# Nanobody variants against ribosomal protein eS17

Target, small ribosomal subunit protein eS17 from Candidatus Bathyarchaeota: MGKVKTEQIKHLGKELMTRFPDKFNTNFDENKRTVDEVTQGTTTRVRNKVAGYITRTKALAQANSEMDTDIEEDEIAE

Starting nanobody (VHH): EVQLVESGGGVVQPGGSLRLSCAASGSILSIILRYWYRQAAGIERELIATIYGKGGTDYVDSVKGRFTISRDNSENTMYLQMNSLRAEDTGLYYCAAYILTRTGLGYYWGQGTLVTVSS

In silico complex, binder last:
Amino acid sequence: MGKVKTEQIKHLGKELMTRFPDKFNTNFDENKRTVDEVTQGTTTRVRNKVAGYITRTKALAQANSEMDTDIEEDEIAE
Amino acid sequence: EVQLVESGGGVVQPGGSLRLSCAASGSILSIILRYWYRQAAGIERELIATIYGKGGTDYVDSVKGRFTISRDNSENTMYLQMNSLRAEDTGLYYCAAYILTRTGLGYYWGQGTLVTVSS
Repeated sequence: MGKVKTEQIKHLGKELMTRFPDKFNTNFDENKRTVDEVTQGTTTRVRNKVAGYITRTKALAQANSEMDTDIEEDEIAE
Repeated sequence: EVQLVESGGGVVQPGGSLRLSCAASGSILSIILRYWYRQAAGIERELIATIYGKGGTDYVDSVKGRFTISRDNSENTMYLQMNSLRAEDTGLYYCAAYILTRTGLGYYWGQGTLVTVSS
């Protein structure tokens, strides 16, 4: 019973977004299917966690782009 | 302890062929993503081939039509068939993979196998 750390999930998610920049979007269910298509042998948990990370990252990137140059004073929260 | 070991490198004339192998050993549940990279002297390591979970492949333009990545899941092995080799293909060739083990998910590199294309 393997435990997959959050950093491992992020690393794989970043790799997938780098390799397939046009295959991921802000729709979690679509991203789950893409992860399943481009990987082999991921467990449901790993796939869902990676897709979740990708979805959140894409949603954040889209929100920042839509803000143009008028960026709020707030910095990235921890 | 997962290890990736490349083999099949060597010296070949321009226009020749080589087949590289990458064997994964250890307590492996699955190999999630599979890559071949290469590195020429003084140049950054370059991703050249990927094989996807459903068997699709992707290549950098400079090797398209000449190189073929493949895998044998029953042996935890991947291959790179290199045809029509050119001098600019000279370099160290590495396999890399995301591998799921009993203890988690990891990213692993082989030690590299040298390919020299010279007349």

The target site combines a helical face, carrying His11, Leu12, Glu15, Leu16 and Arg19, with a stretch from Glu37 to Thr43 that runs out of a helix into a loop. Numbering is sequential along each chain and follows no antibody scheme.

All structures and binding effects described here come from computation, not measurement. Each mutant is built on and compared with the template, the best design so far.

## 1. Ile32Leu

Ile32 in CDR1 rests against target Thr39 and Thr42, and its backbone hydrogen-bonds to that of target Gln40. With leucine, computed binding goes down sharply. No reliable pose emerges, so the cause is uncertain; this template may accommodate the shifted side-chain branch poorly.

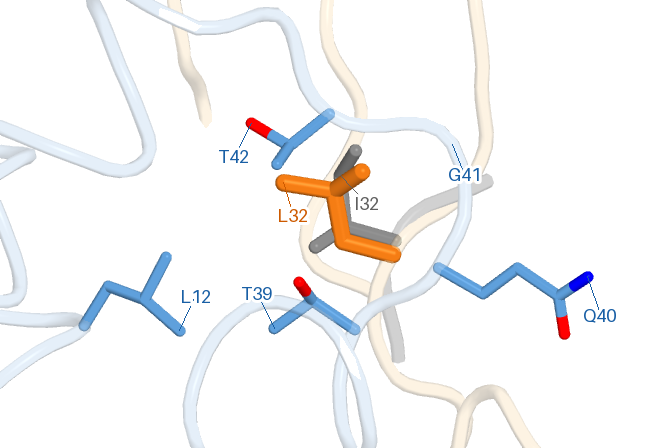
Ile32Leu near target Thr39, Gln40 and Thr42, with the old side chain gray, the new one orange and target residues blue. Here and below, any dashes link polar atoms that lie close in one sampled model; the text follows the consensus of the predictions, so the two can differ.

## 2. Tyr98His

Tyr98 in CDR3 hydrogen-bonds to target His11 and lies across His11, Leu12 and Glu15. The mutant is a poorer predicted binder and cannot be placed with confidence. A smaller, more polar ring probably covers this patch of helix less well.

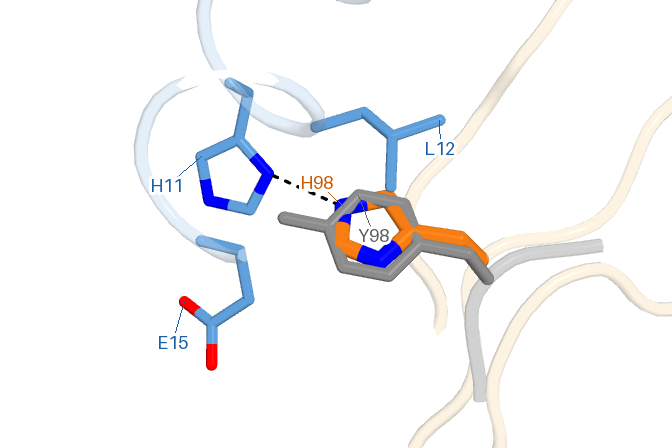
Tyr98His beside target His11, Leu12 and Glu15.

## 3. Ser30Thr/Arg34Asn

In CDR1, Ser30 hydrogen-bonds to the backbone of target Gly41, and Arg34 to target Gln40. The pair brings a large predicted loss and no dependable pose. Threonine's extra methyl may crowd the target loop, or asparagine may fall short of it, but the edits are not separated.

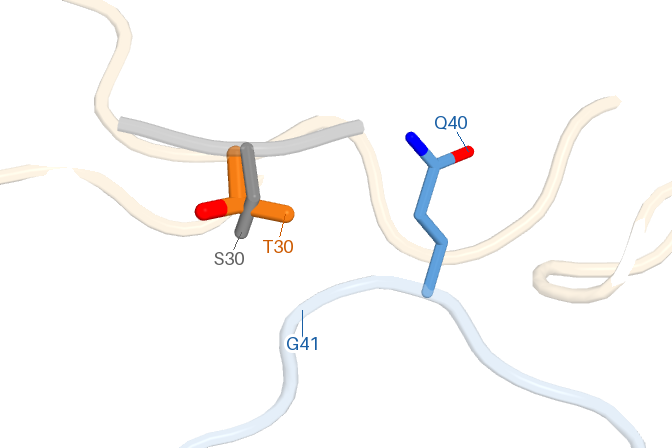
Ser30Thr beside target Gln40 and Gly41.

## 4. Leu100Asp/Arg102Ile

In CDR3, Leu100 grazes target Val4, Gly41 and Thr43, while Arg102 brushes target Gly2 and Lys3. Computed binding goes down, and the pose is uncertain. Such light contacts explain little, though partly burying a new carboxylate could be costly.

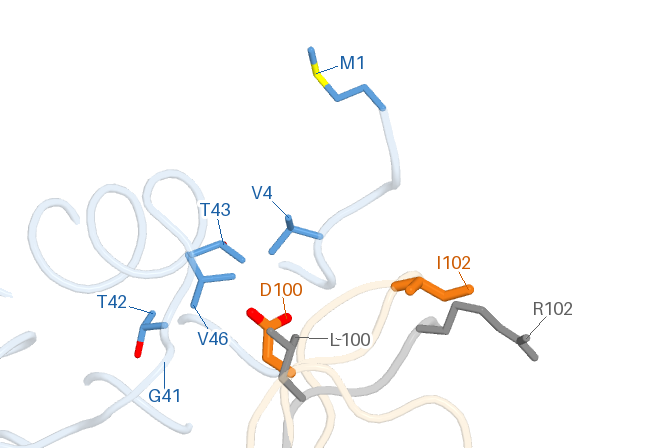
Leu100Asp/Arg102Ile with target residues including Val4, Gly41 and Thr43.

## 5. Tyr98Phe/Gly104Ser

Tyr98 hydrogen-bonds to target His11 while covering the helix, and Gly104 in CDR3 skims target Lys3 and Val4. The mutant is a better predicted binder and becomes the template.

Phe98 keeps the packing against target His11, Leu12 and Glu15 without the hydrogen bonds, suggesting that the ring matters more than the hydroxyl. Ser104 lightly touches target Val4 and Gln8. Elsewhere, binder Ile32 reaches target Leu12, and binder Leu100 meets target Met1. Either edit could account for the gain.

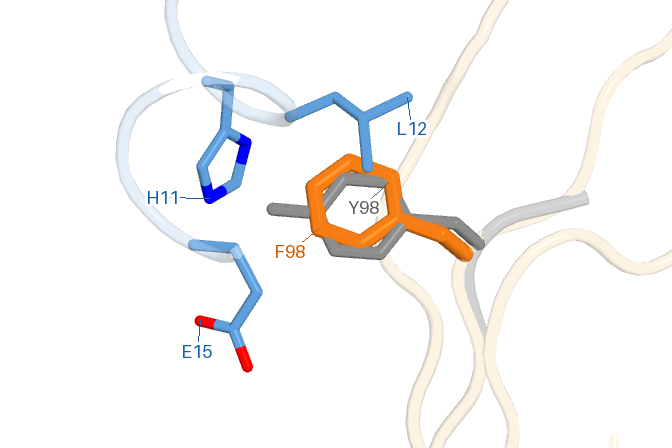
Tyr98Phe beside target His11, Leu12 and Glu15.

## 6. Gly55Ser

Gly55 in CDR2 has no lasting contact with the target. Computed binding goes up with serine, and the edit is carried forward.

Ser55 also stays clear of the target. Binder Ile32 gains contact with target Gly41, while Leu33 leaves target Leu12, Arg34 loses its hydrogen bond to target Gln40, and Lys54 eases off target Glu37. These shifts do not explain the gain; serine may help by limiting the flexibility of CDR2.

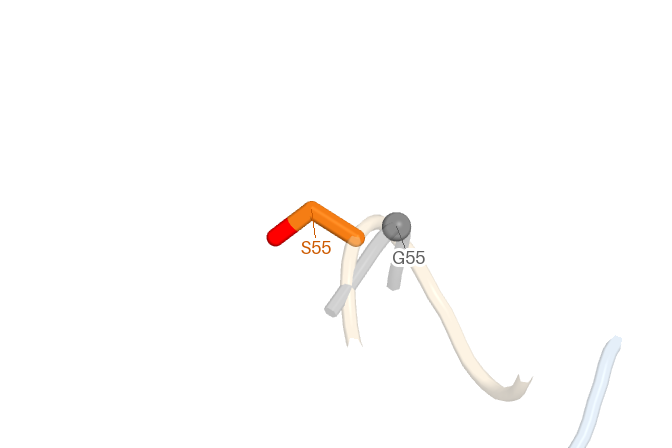
Gly55Ser, with no target residue near enough to draw.

## 7. Ile32Gln/Leu33Gln

Ile32 now sits among target Leu12, Thr39, Gly41 and Thr42, and its neighbor Leu33 leans on target Leu16. The predicted loss is large, with no trustworthy pose. Polar amides are probably poor substitutes here, since they would have to give up water to lie against a largely nonpolar surface.

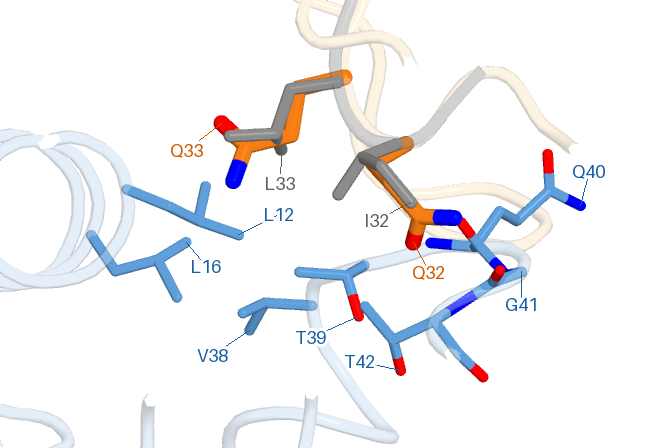
Ile32Gln/Leu33Gln laid onto the template's pose, near target Leu12, Leu16, Thr39 and Thr42.

## 8. Leu33Asp

Leu33 makes a hydrophobic contact with target Leu16. Aspartate gives a much poorer predicted binder.

Asp33 forms a salt bridge with target Arg19, and the pose shifts. Binder Ser30 trades target Gly41 for Thr42, Ile32 loses target Thr39, and Leu29 meets target Val4. The charge pair apparently cannot repay the lost nonpolar contact and the displacement of CDR1.

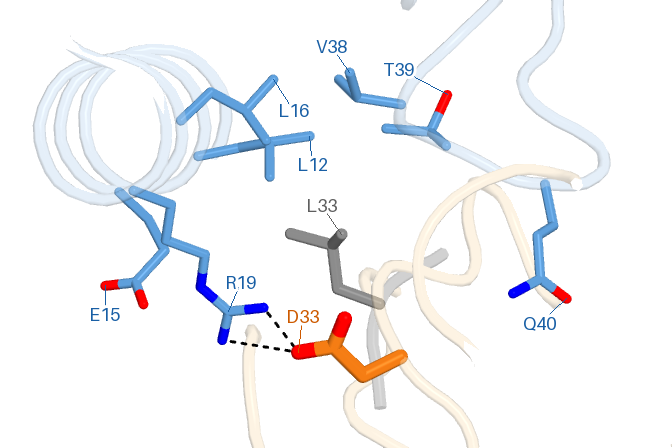
Leu33Asp among target residues including Leu12, Leu16 and Arg19.

## 9. Ile31Thr/Gly53Met

Ile31 in CDR1 only brushes target Gln40, while Gly53 in CDR2 pairs backbone to backbone with target Val38. Computed binding goes down steeply, and no pose is convincing. Methionine may obstruct the close backbone approach, although a cost from Thr31 cannot be excluded.

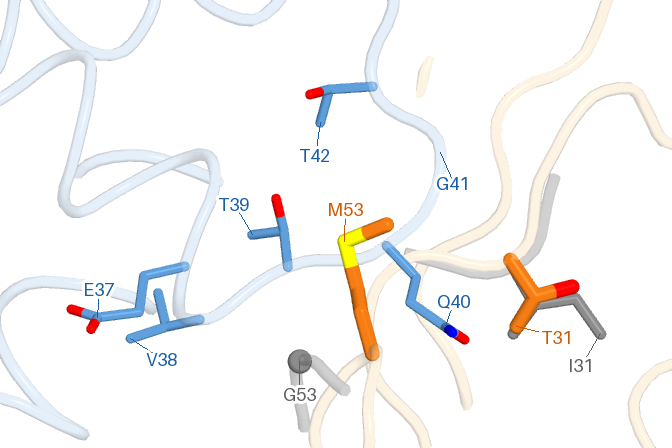
Ile31Thr/Gly53Met laid onto the template's pose, alongside target Glu37 through Thr42.

## 10. Ser104Gly

Ser104 makes glancing contact with target Val4 and Gln8. Returning to glycine is a predicted loss, so serine stays. Gly104 touches target Lys3 and Gln8 just as lightly, which suggests that serine contributes through the shape or stiffness of CDR3.

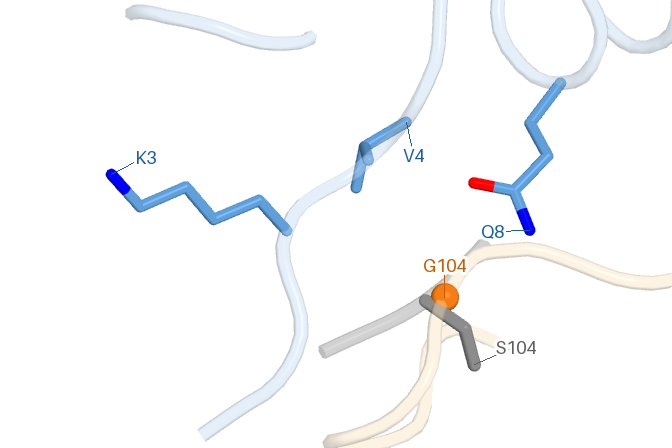
Ser104Gly near target Lys3, Val4 and Gln8.

## 11. Lys54Asn

Lys54 in CDR2 is only just in touch with target Glu37. The mutant is a far poorer predicted binder.

Yet Asn54 packs against Glu37 and hydrogen-bonds to it through both backbone and side chain. Binder Arg34 also regains target Gln40, though Ile32 loses target Gly41. The added contacts do not explain the result; lysine's positive charge may matter near the acidic Glu37 even without a close bond.

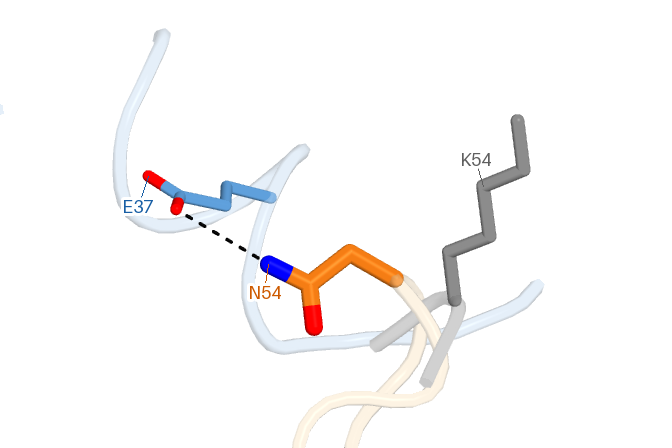
Lys54Asn beside target Glu37.

## 12. Ile32Leu

In the current template, Ile32 contacts target Leu12, Thr39, Gly41 and Thr42 and shares a backbone hydrogen bond with Gln40. Computed binding is essentially unchanged, and isoleucine stays.

Leu32 keeps only Thr39 and Thr42, but binder Leu33 picks up target Phe20 and binder Leu105 picks up target Ile9, perhaps in compensation. The contrast with mutant 1 suggests that this edit's cost depends on the surrounding loops.

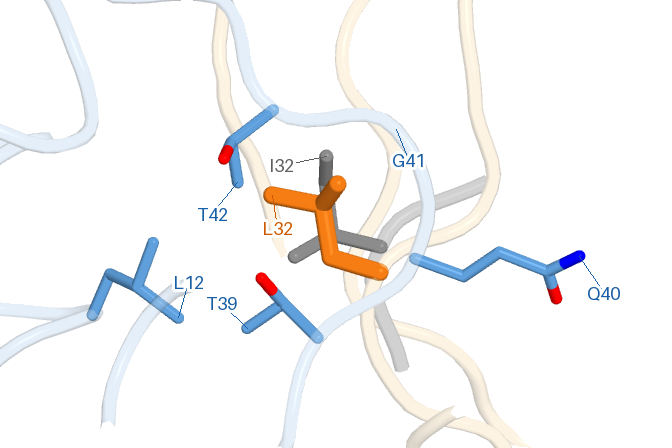
Ile32Leu near target Leu12 and Thr39 through Thr42.

## 13. Tyr52Phe

Tyr52 in CDR2 lies against target Phe20 and Val38. There is no clear predicted gain or loss, and the template keeps tyrosine. Phe52 makes the same contacts, so the hydroxyl appears dispensable.

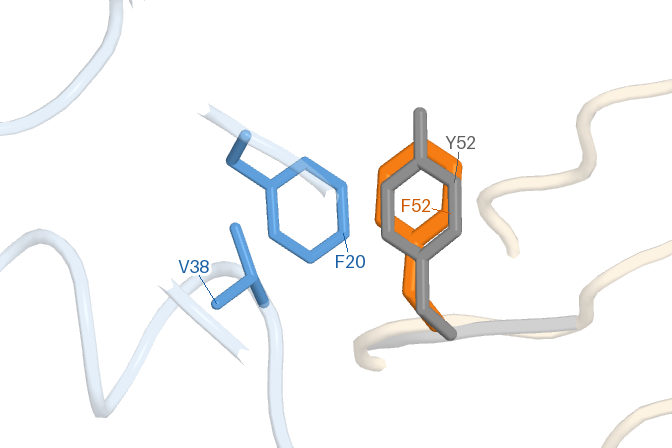
Tyr52Phe beside target Phe20 and Val38.

## 14. Ser30Gln/Arg34Leu

Ser30 hydrogen-bonds to the backbone of target Gly41, while Arg34 has no consistent target partner in this template. A large predicted loss follows.

Gln30 still touches Gly41 but lacks the hydrogen bond, and binder Ile32 loses its contact with that glycine. Leu34 finds no steady partner. Glutamine may be too long to bond as serine does, though removing arginine could also contribute.

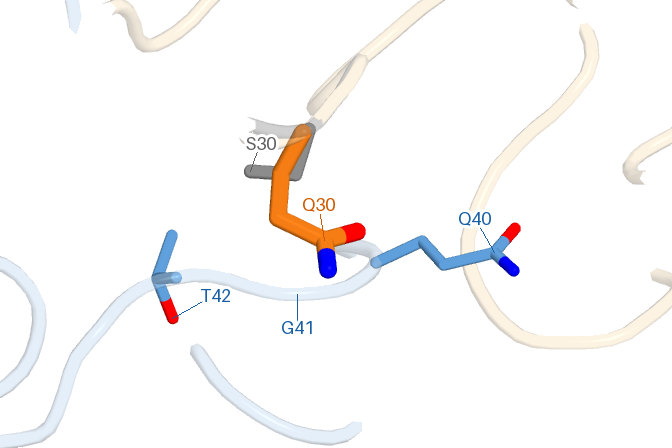
Ser30Gln beside target Gln40, Gly41 and Thr42.

## 15. Tyr107Lys

Tyr107 in CDR3 rests on target His11. Lysine brings a predicted gain and joins the template. Lys107 exchanges the ring contact for a salt bridge with target Glu15. Its long, flexible side chain probably reaches the carboxylate without disturbing neighboring contacts.

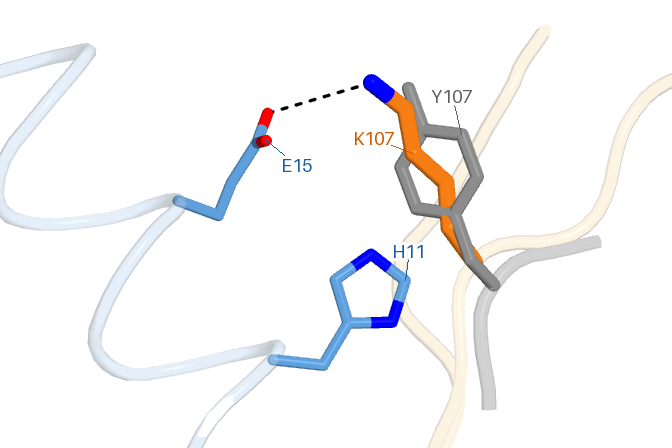
Tyr107Lys near target His11 and Glu15.

## 16. Thr103Asp

Thr103 in CDR3 skims target Lys3, Val4 and Gln8. Computed binding stays about level, and the edit is not kept. Asp103 has the same faint contacts and forms no salt bridge with Lys3, perhaps because it remains largely in solvent.

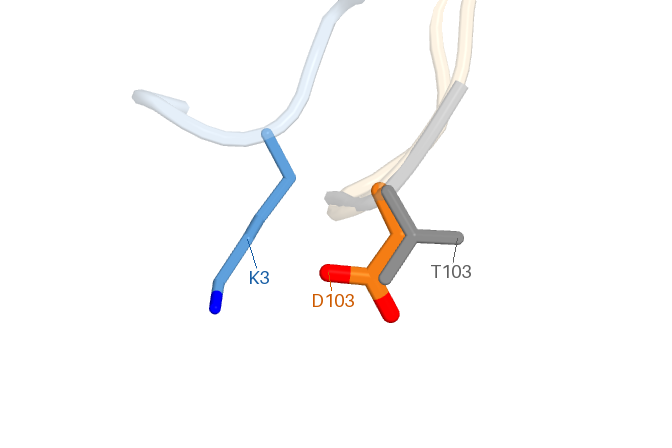
Thr103Asp near target Lys3.

## The best design

Mutant 15 is the best overall. It carries Gly55Ser/Tyr98Phe/Gly104Ser/Tyr107Lys and is a far better predicted binder than the start, with a confidently modelled interface.

Final sequence: EVQLVESGGGVVQPGGSLRLSCAASGSILSIILRYWYRQAAGIERELIATIYGKSGTDYVDSVKGRFTISRDNSENTMYLQMNSLRAEDTGLYYCAAFILTRTSLGKYWGQGTLVTVSS

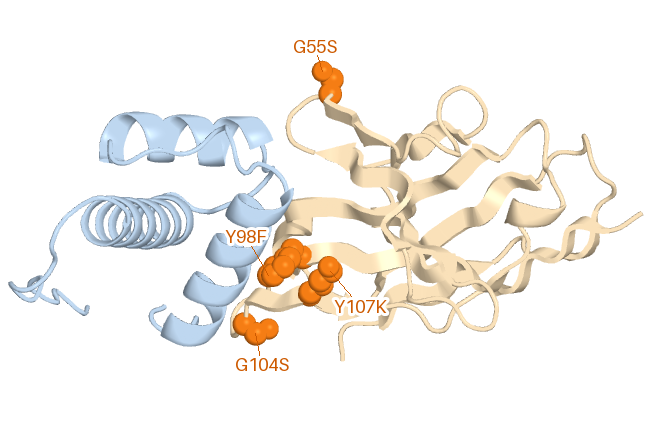
The final complex, with the target pale blue, the binder pale orange and side chains that differ from the start as orange spheres.

## What this target wants from a binder

Along the target helix, the predictions favor nonpolar cover: binder Phe98 over His11 and Leu12, Leu33 against Leu16, and Leu105 against Gln8 and Leu12. A positive side chain at binder position 107 complements target Glu15. At position 52, either tyrosine or phenylalanine suits target Phe20 and Val38.

Along target Val38 to Thr42, the favored designs hydrogen-bond to the backbone through binder Ser30, Ile32 and Gly53, with framework Arg71 holding target Gln40. This points to small residues at 30 and 53 and a branched hydrophobic one at 32, although 30 and 53 are changed only in paired edits. The predictions also prefer lysine to asparagine at 54, and serine to glycine at 55 and 104, despite little direct contact.

They disfavor polar or charged replacements in the hydrophobic pair at 32 and 33, histidine at 98, and probably added bulk where the backbones meet. A new salt bridge or hydrogen bond seems to help computed binding only when the surrounding fit survives.